Q: How does a binder grip a site made of a chain's first few residues, tyrosine-bearing loops and a stretch of strand? The target is the C-deglycosylation enzyme beta subunit from Microbacteriaceae, and the binder is a nanobody.

Target: MFDRYIIVEDTLRNVEGDDAVTGYAVDTRIGYYRGLGLSMVDFDLEVDGQPIPKDRITFRVHDTDYPATSLGDVYDDRWGFGEAATLIVDQPGGLASGEHEVHYHQRLRISYLPVPSQNDDTKVMSVAG

Starting nanobody: QVQLVESGGGLVQAGGSLRLSCAASGITYSIIEEGWYRQAPGKERELVAGIYIIPGGTYYADSVKGRFTISRDNAKNTVYLQMNSLKPEDTAVYYCAAKDLYDTTKIYWGQGTQVTVSS

Predicted starting complex, target first:
Amino acid sequence: MFDRYIIVEDTLRNVEGDDAVTGYAVDTRIGYYRGLGLSMVDFDLEVDGQPIPKDRITFRVHDTDYPATSLGDVYDDRWGFGEAATLIVDQPGGLASGEHEVHYHQRLRISYLPVPSQNDDTKVMSVAG
Amino acid sequence: QVQLVESGGGLVQAGGSLRLSCAASGITYSIIEEGWYRQAPGKERELVAGIYIIPGGTYYADSVKGRFTISRDNAKNTVYLQMNSLKPEDTAVYYCAAKDLYDTTKIYWGQGTQVTVSS
Repeated sequence: MFDRYIIVEDTLRNVEGDDAVTGYAVDTRIGYYRGLGLSMVDFDLEVDGQPIPKDRITFRVHDTDYPATSLGDVYDDRWGFGEAATLIVDQPGGLASGEHEVHYHQRLRISYLPVPSQNDDTKVMSVAG
Repeated sequence: QVQLVESGGGLVQAGGSLRLSCAASGITYSIIEEGWYRQAPGKERELVAGIYIIPGGTYYADSVKGRFTISRDNAKNTVYLQMNSLKPEDTAVYYCAAKDLYDTTKIYWGQGTQVTVSS
């Protein structure tokens, strides 16, 4: 069980591109003690009650970026236990300074389970002004 | 449909040991995961340790690794947490939790048992 473990605390932050804030990021952990191939990982993200479309999310792990919409096609890379992965959200201007509620739901296809393993986490985190 | 009852909490001096128990009753044949969480006053409930009943894999939060051991007696439907080398920061209410094999969004929680570690 990895409920309340899968968001890395205090990792919510704005992300800058060329000359502007282009979005925000939060760090996550895999909810399985062996890690998994990326093709077995799926998730939903909400910020301040707003579902974030996957086509606005980049999944970054060990300095490699994947579109969140195409994780199911990644057969040659893994997400290790204890290894942080960053969700990068494309949102011009990022988040306002102050507290935000992040809700993260993770679904993992573990080969010996008849249904996906699901874990849920909600954390309130601050973005610096 | 599943009831979890924790026992074994109490007051202990730093460096001491306690053994927590969590007995499961009701419709228990579909429980696949069990774990221990803890909550200190003013803090969020956090994962401590967990066990998969099949294949029997165990895992621990970094803060307790090497000090705590989770185990299960399948015949008694009981999970244990052996807590050694206790520290004041381990002071919390400890909750047993379980997940159903067929609905992994549903969490069964116990009512909790207080552990207090004095310096």

A: It must reconcile greasy side chains, charges and polar backbone. Every structure and outcome here is computed, with no binding measured. Numbering is sequential along each chain, without an antibody scheme. Substituted residues are the binder's, and their contact partners are the target's.

Q: Does the variant with phenylalanine in place of Tyr59 and aspartate in place of Ala97 outperform the start?

A: Tyr59 hydrogen-bonds to Met1's backbone and touches Met1, Phe2 and Tyr33; Ala97 touches Met1. The variant is predicted to underperform badly. Phe59 meets Phe2 and Phe81 without that bond, and Asp97 may repel nearby Asp3.

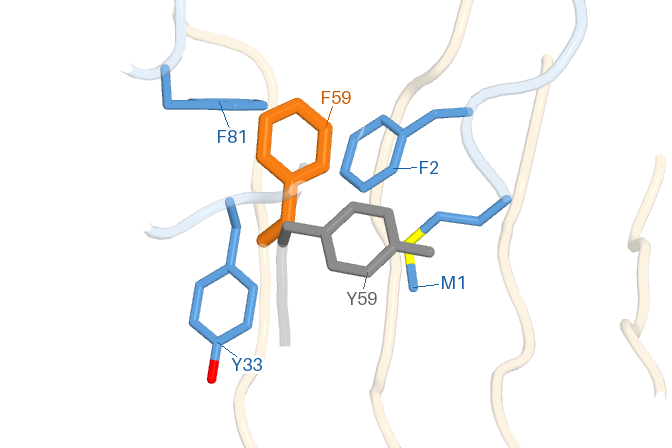
Phenylalanine (orange) in place of Tyr59 (gray), with target Met1, Phe2, Tyr33 and Phe81 (blue). Dashes in these pictures mark polar contacts in a single prediction; some don't hold up in repeat predictions, and the text doesn't count them.

Q: Does tryptophan in place of Pro55, with valine in place of Tyr59, gain or lose affinity?

A: Pro55 rests on Tyr112, while Tyr59 bonds to Met1. Predicted affinity falls. Trp55 reaches Tyr33, Arg34 and Tyr112; Val59 trades Met1 for Phe81. These contacts don't establish which substitution costs affinity.

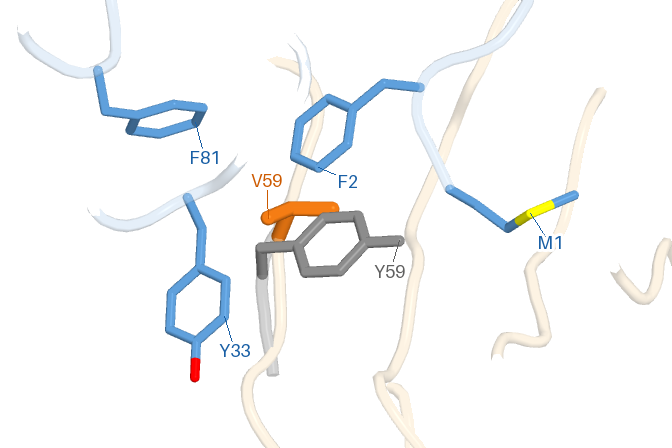
Valine in place of Tyr59, with target Met1, Phe2 and Phe81.

Q: Might phenylalanine in place of Ile32 and methionine in place of Glu34 weaken binding?

A: Ile32 grazes Leu113; Glu34 has no steady partner. Binding is expected to improve, making this the best design so far. Phe32 settles against Leu113 and Met34 brushes Met1. Fuller hydrophobic contact may help, though neither substitution is isolated.

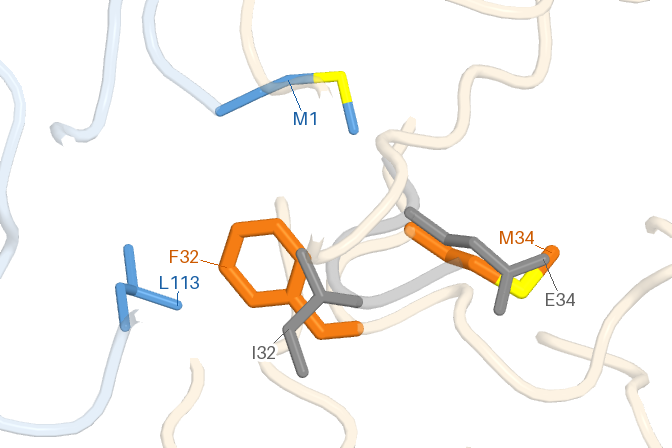
Phenylalanine and methionine in place of Ile32 and Glu34, with target Met1 and Leu113.

Q: Is affinity likely to rise or fall with serine in place of Ala97 and leucine in place of Thr104?

A: Ala97 touches Met1; Thr104 touches Ser117 and hydrogen-bonds to the Pro116 and Gln118 backbone. Predicted affinity falls steeply. No reliable pose emerges, so disruption of those bonds is only a guess.

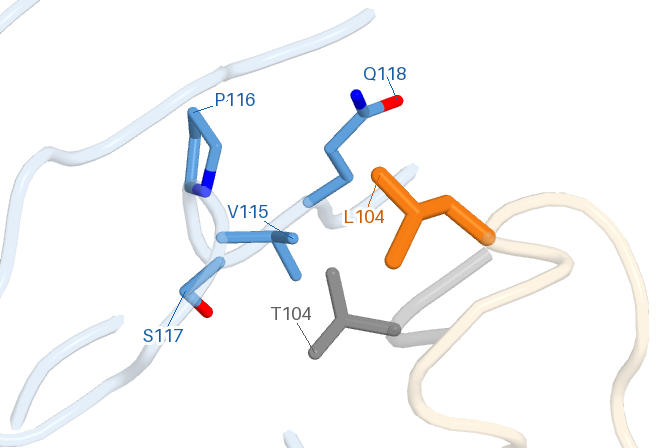
Leucine in place of Thr104, with target Pro116, Ser117 and Gln118.

Q: Do methionine in place of Tyr59 and lysine in place of Ile107 reduce affinity?

A: Tyr59 bonds to Met1, and Ile107 lies against Asp3. Computed affinity drops sharply. Met59 touches Phe2 and Tyr5. Lys107 gains a salt bridge to Asp3 while the binder's Lys99 loses its own, suggesting the lysines compete.

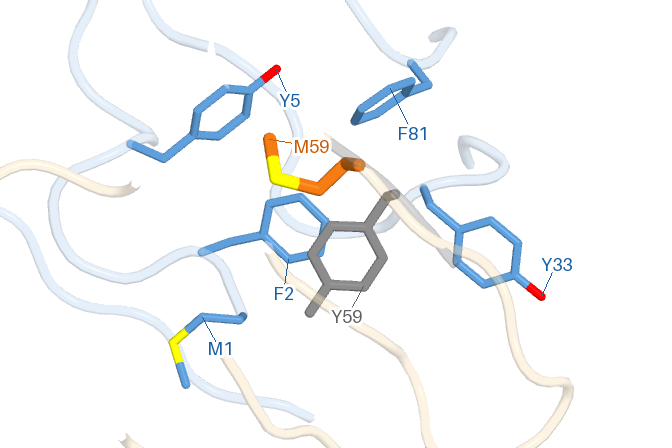
Methionine in place of Tyr59, with target Met1, Phe2 and Tyr5.

Q: Can phenylalanine in place of Tyr59, with glycine in place of Ala97, be considered beneficial?

A: Both original residues contact Met1. The pair is predicted to be very detrimental. Phe59 lies among Phe2, Tyr33 and Phe81, and Gly97 scarcely reaches Met1. Loosening both Met1 contacts together may be responsible.

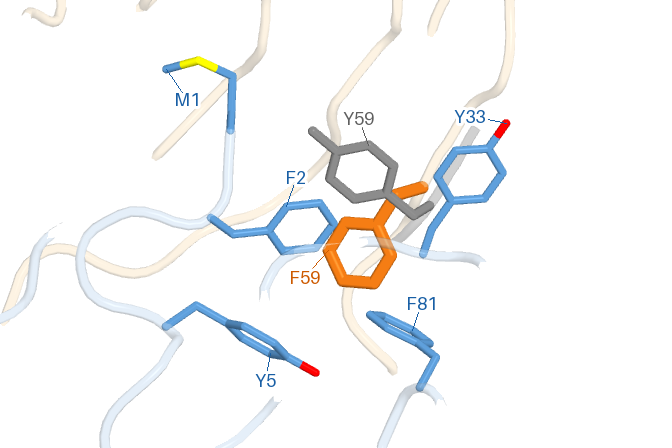
Phenylalanine in place of Tyr59, with target Phe2, Tyr33 and Phe81.

Q: Does a variant with phenylalanine in place of Tyr52, aspartate in place of Gly57 and proline in place of Ala98 outperform the best design so far?

A: Tyr52 leans on Tyr32 and Tyr33, Gly57 grazes Tyr33, and Ala98 grazes Met1. Modelled binding is far worse. There is no trustworthy pose to explain why, though proline might distort the binder's backbone.

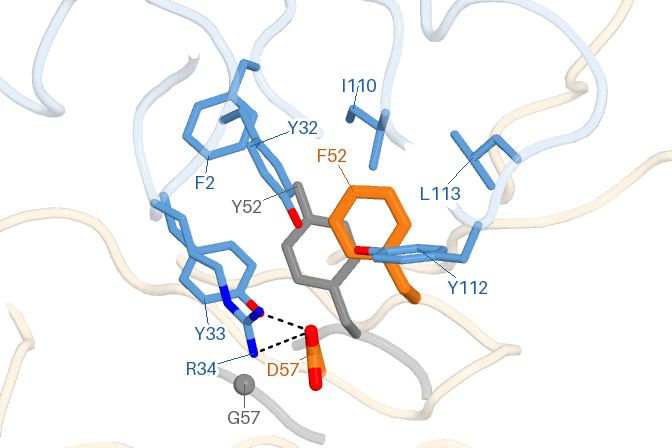
Phenylalanine and aspartate in place of Tyr52 and Gly57, with target Tyr32, Tyr33 and Arg34.

Q: Is affinity gained or lost with aspartate in place of Tyr52 and asparagine in place of Thr105?

A: Tyr52 touches those same tyrosines, and Thr105 touches Gln118. A gain is predicted, and both substitutions carry forward. Asp52 hydrogen-bonds to Tyr33 and Tyr112, and Asn105 to the Pro116 and Gln118 backbone. Either set of polar contacts could explain it.

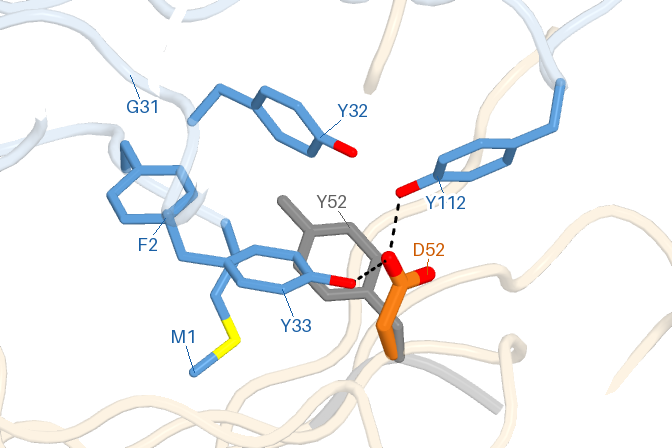
Aspartate in place of Tyr52, with target Tyr32, Tyr33 and Tyr112.

Q: Might binding be poorer with aspartate in place of Gly57 and leucine in place of Tyr102?

A: Gly57 skims Tyr33; Tyr102 rests on Pro114. Similar binding is expected, and neither substitution is kept. Leu102 retains Pro114, and Asp57 forms a salt bridge with Arg34, perhaps offset by lost hydrogen bonds from binder Asp52 and Tyr59.

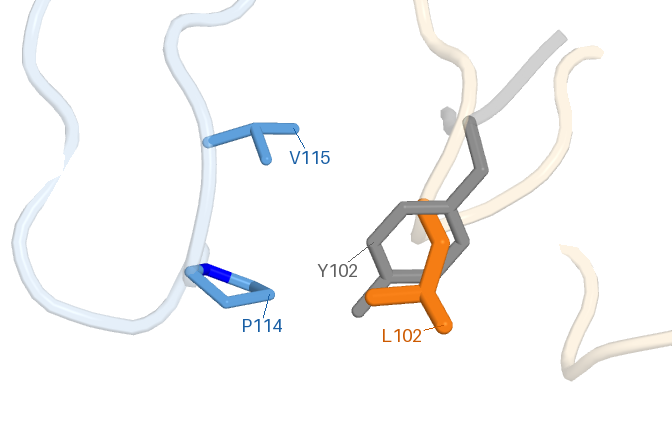
Leucine in place of Tyr102, with target Pro114 and Val115.

Q: Is a gain or loss likely from valine in place of Tyr59, isoleucine in place of Asp100 and glutamine in place of Lys106?

A: Tyr59 contacts Met1, Phe2 and Tyr33; the others lack steady partners. Predicted affinity rises, and all three are kept. Val59 touches Phe2, Tyr5 and Tyr33, so tyrosine's bond to Met1 appears dispensable here. Binder Glu33 and Arg45 gain hydrogen bonds. Ile100 and Gln106 make no lasting contact but could contribute indirectly.

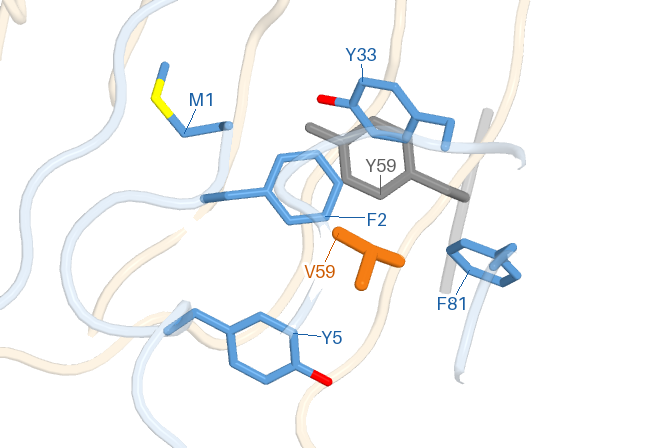
Valine in place of Tyr59, with target Phe2, Tyr5 and Tyr33.

Q: Do phenylalanine in place of Tyr29, tryptophan in place of Asp52 and proline in place of Thr104 reduce affinity?

A: Tyr29 has no regular contact, Asp52 now pairs with Arg34 and Tyr112, and Thr104 bonds to Pro116 and Gln118. A large reduction is predicted. Phe29 stays unengaged, Trp52 meets Phe2 and Tyr33, and Pro104 meets Leu113 and Val115. Packing apparently cannot replace the polar bonds.

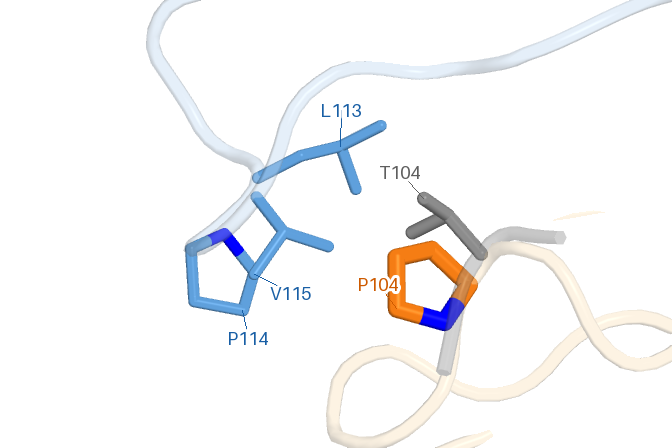
Proline in place of Thr104, with target Leu113, Pro114 and Val115, the old binder overlaid on the new pose.

Q: Are lysine in place of Gly35 and threonine in place of Lys99 beneficial?

A: Gly35 brushes Met1. Lys99 touches Met1, salt-bridges Asp3 and hydrogen-bonds to Gln118 and Asn119. Predicted binding suffers greatly, with no dependable pose. Threonine may be too short for those links, or Lys35 may crowd Met1.

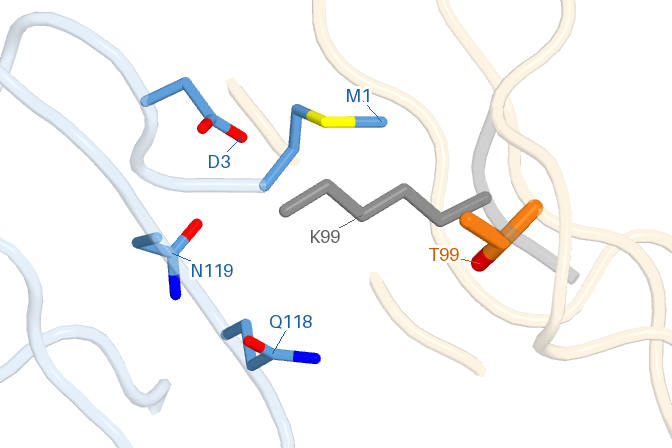
Threonine in place of Lys99, overlaid on the earlier pose, with target Met1, Asp3, Gln118 and Asn119.

Q: Does the variant with tryptophan in place of Asp52, tyrosine in place of Val59 and proline in place of Thr104 outperform the best design so far?

A: Asp52 and Thr104 make their polar bonds, and Val59 touches Phe2, Tyr5 and Tyr33. It is predicted to underperform severely. Tyr59 regains the Met1 bond, but Trp52 only packs against tyrosines, and Pro104 against Leu113 through Val115. Lost polar bonds again seem the likely cause.

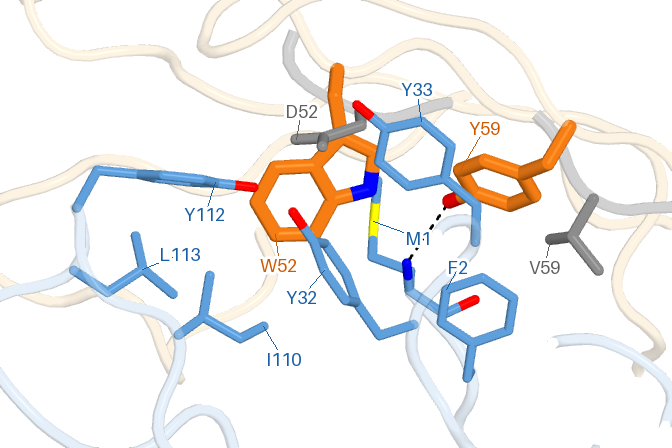
Tyrosine and tryptophan in place of Val59 and Asp52, with target Met1, Tyr33 and Tyr112.

Q: Is affinity gained or lost with tryptophan in place of Phe32, tyrosine in place of Glu33 and valine in place of Gly50?

A: Phe32 touches Leu113. Glu33 hydrogen-bonds to target Met1 and Tyr33, both of which Gly50 grazes. The computed loss is large. Trp32 adds Ile110 and Ser117, Val50 touches Met1, and the new tyrosine packs without glutamate's bonds. Those missing bonds, or crowding, could explain it.

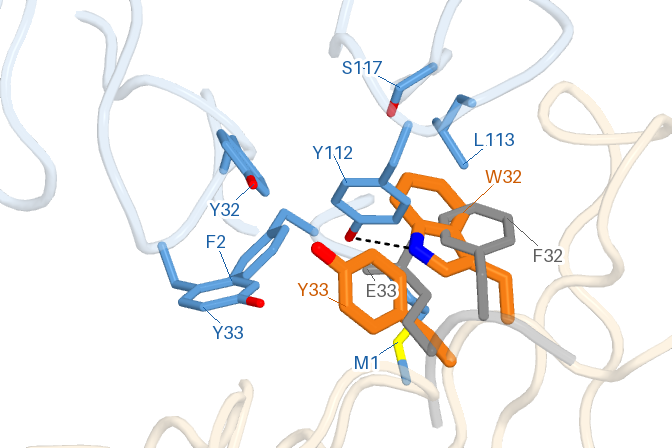
Tyrosine and tryptophan in place of Glu33 and Phe32, with target Met1, Tyr33 and Leu113.

Q: Might tyrosine in place of Glu33, with glutamate in place of Gly35, bind more poorly?

A: Glu33 holds target Met1 and Tyr33, while Gly35 just reaches Met1. Much poorer binding is expected. The pose is uncertain, though added bulk around Met1 is a plausible cause.

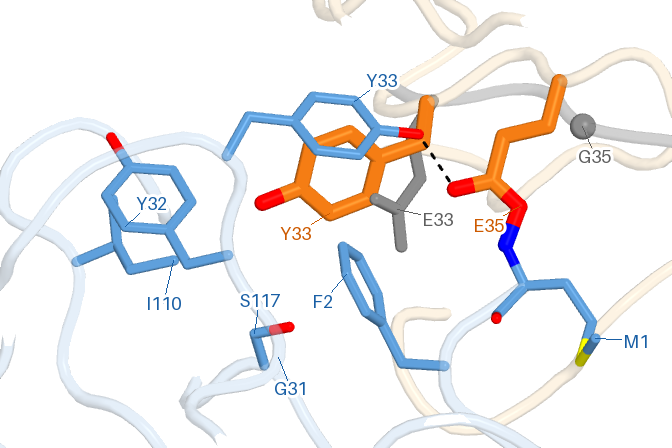
Tyrosine and glutamate in place of Glu33 and Gly35, with target Met1, Phe2 and Tyr33.

Q: Which design is best overall?

A: The one carrying Phe32, Met34, Asp52, Val59, Ile100, Asn105 and Gln106. It is predicted to bind far better than the start, with a confidently modelled interface.

Its sequence: QVQLVESGGGLVQAGGSLRLSCAASGITYSIFEMGWYRQAPGKERELVAGIDIIPGGTVYADSVKGRFTISRDNAKNTVYLQMNSLKPEDTAVYYCAAKILYDTNQIYWGQGTQVTVSS

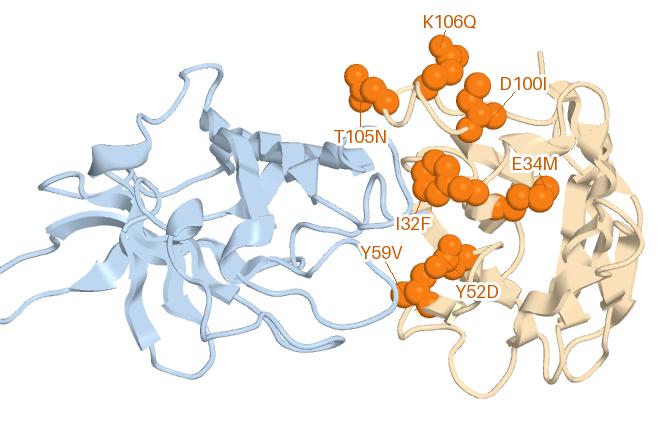
The final complex, with the target pale blue, the binder pale orange and the substituted side chains as orange spheres.

Q: What does this target want from a binder?

A: The predictions favor polar anchors: Glu33 bonding to the target's Met1 backbone, a long, positive Lys99 linking target Asp3 to Gln118 and Asn119, and small, polar Thr104 against the Pro116 and Gln118 backbone. A short acid at binder position 52 suits target Arg34 and Tyr112. Framework Tyr37, Arg45 and Leu47 hold the target's first residues, while hydrophobic Phe32 covers target Leu113 and Val59 meets its aromatic cluster.

They disfavor large aromatics at binder positions 33 and 52, replacing Ala97 or Thr104, charged bulk at 35, and a rival lysine at 107. Because the substitutions come in groups, each single-position preference remains an inference.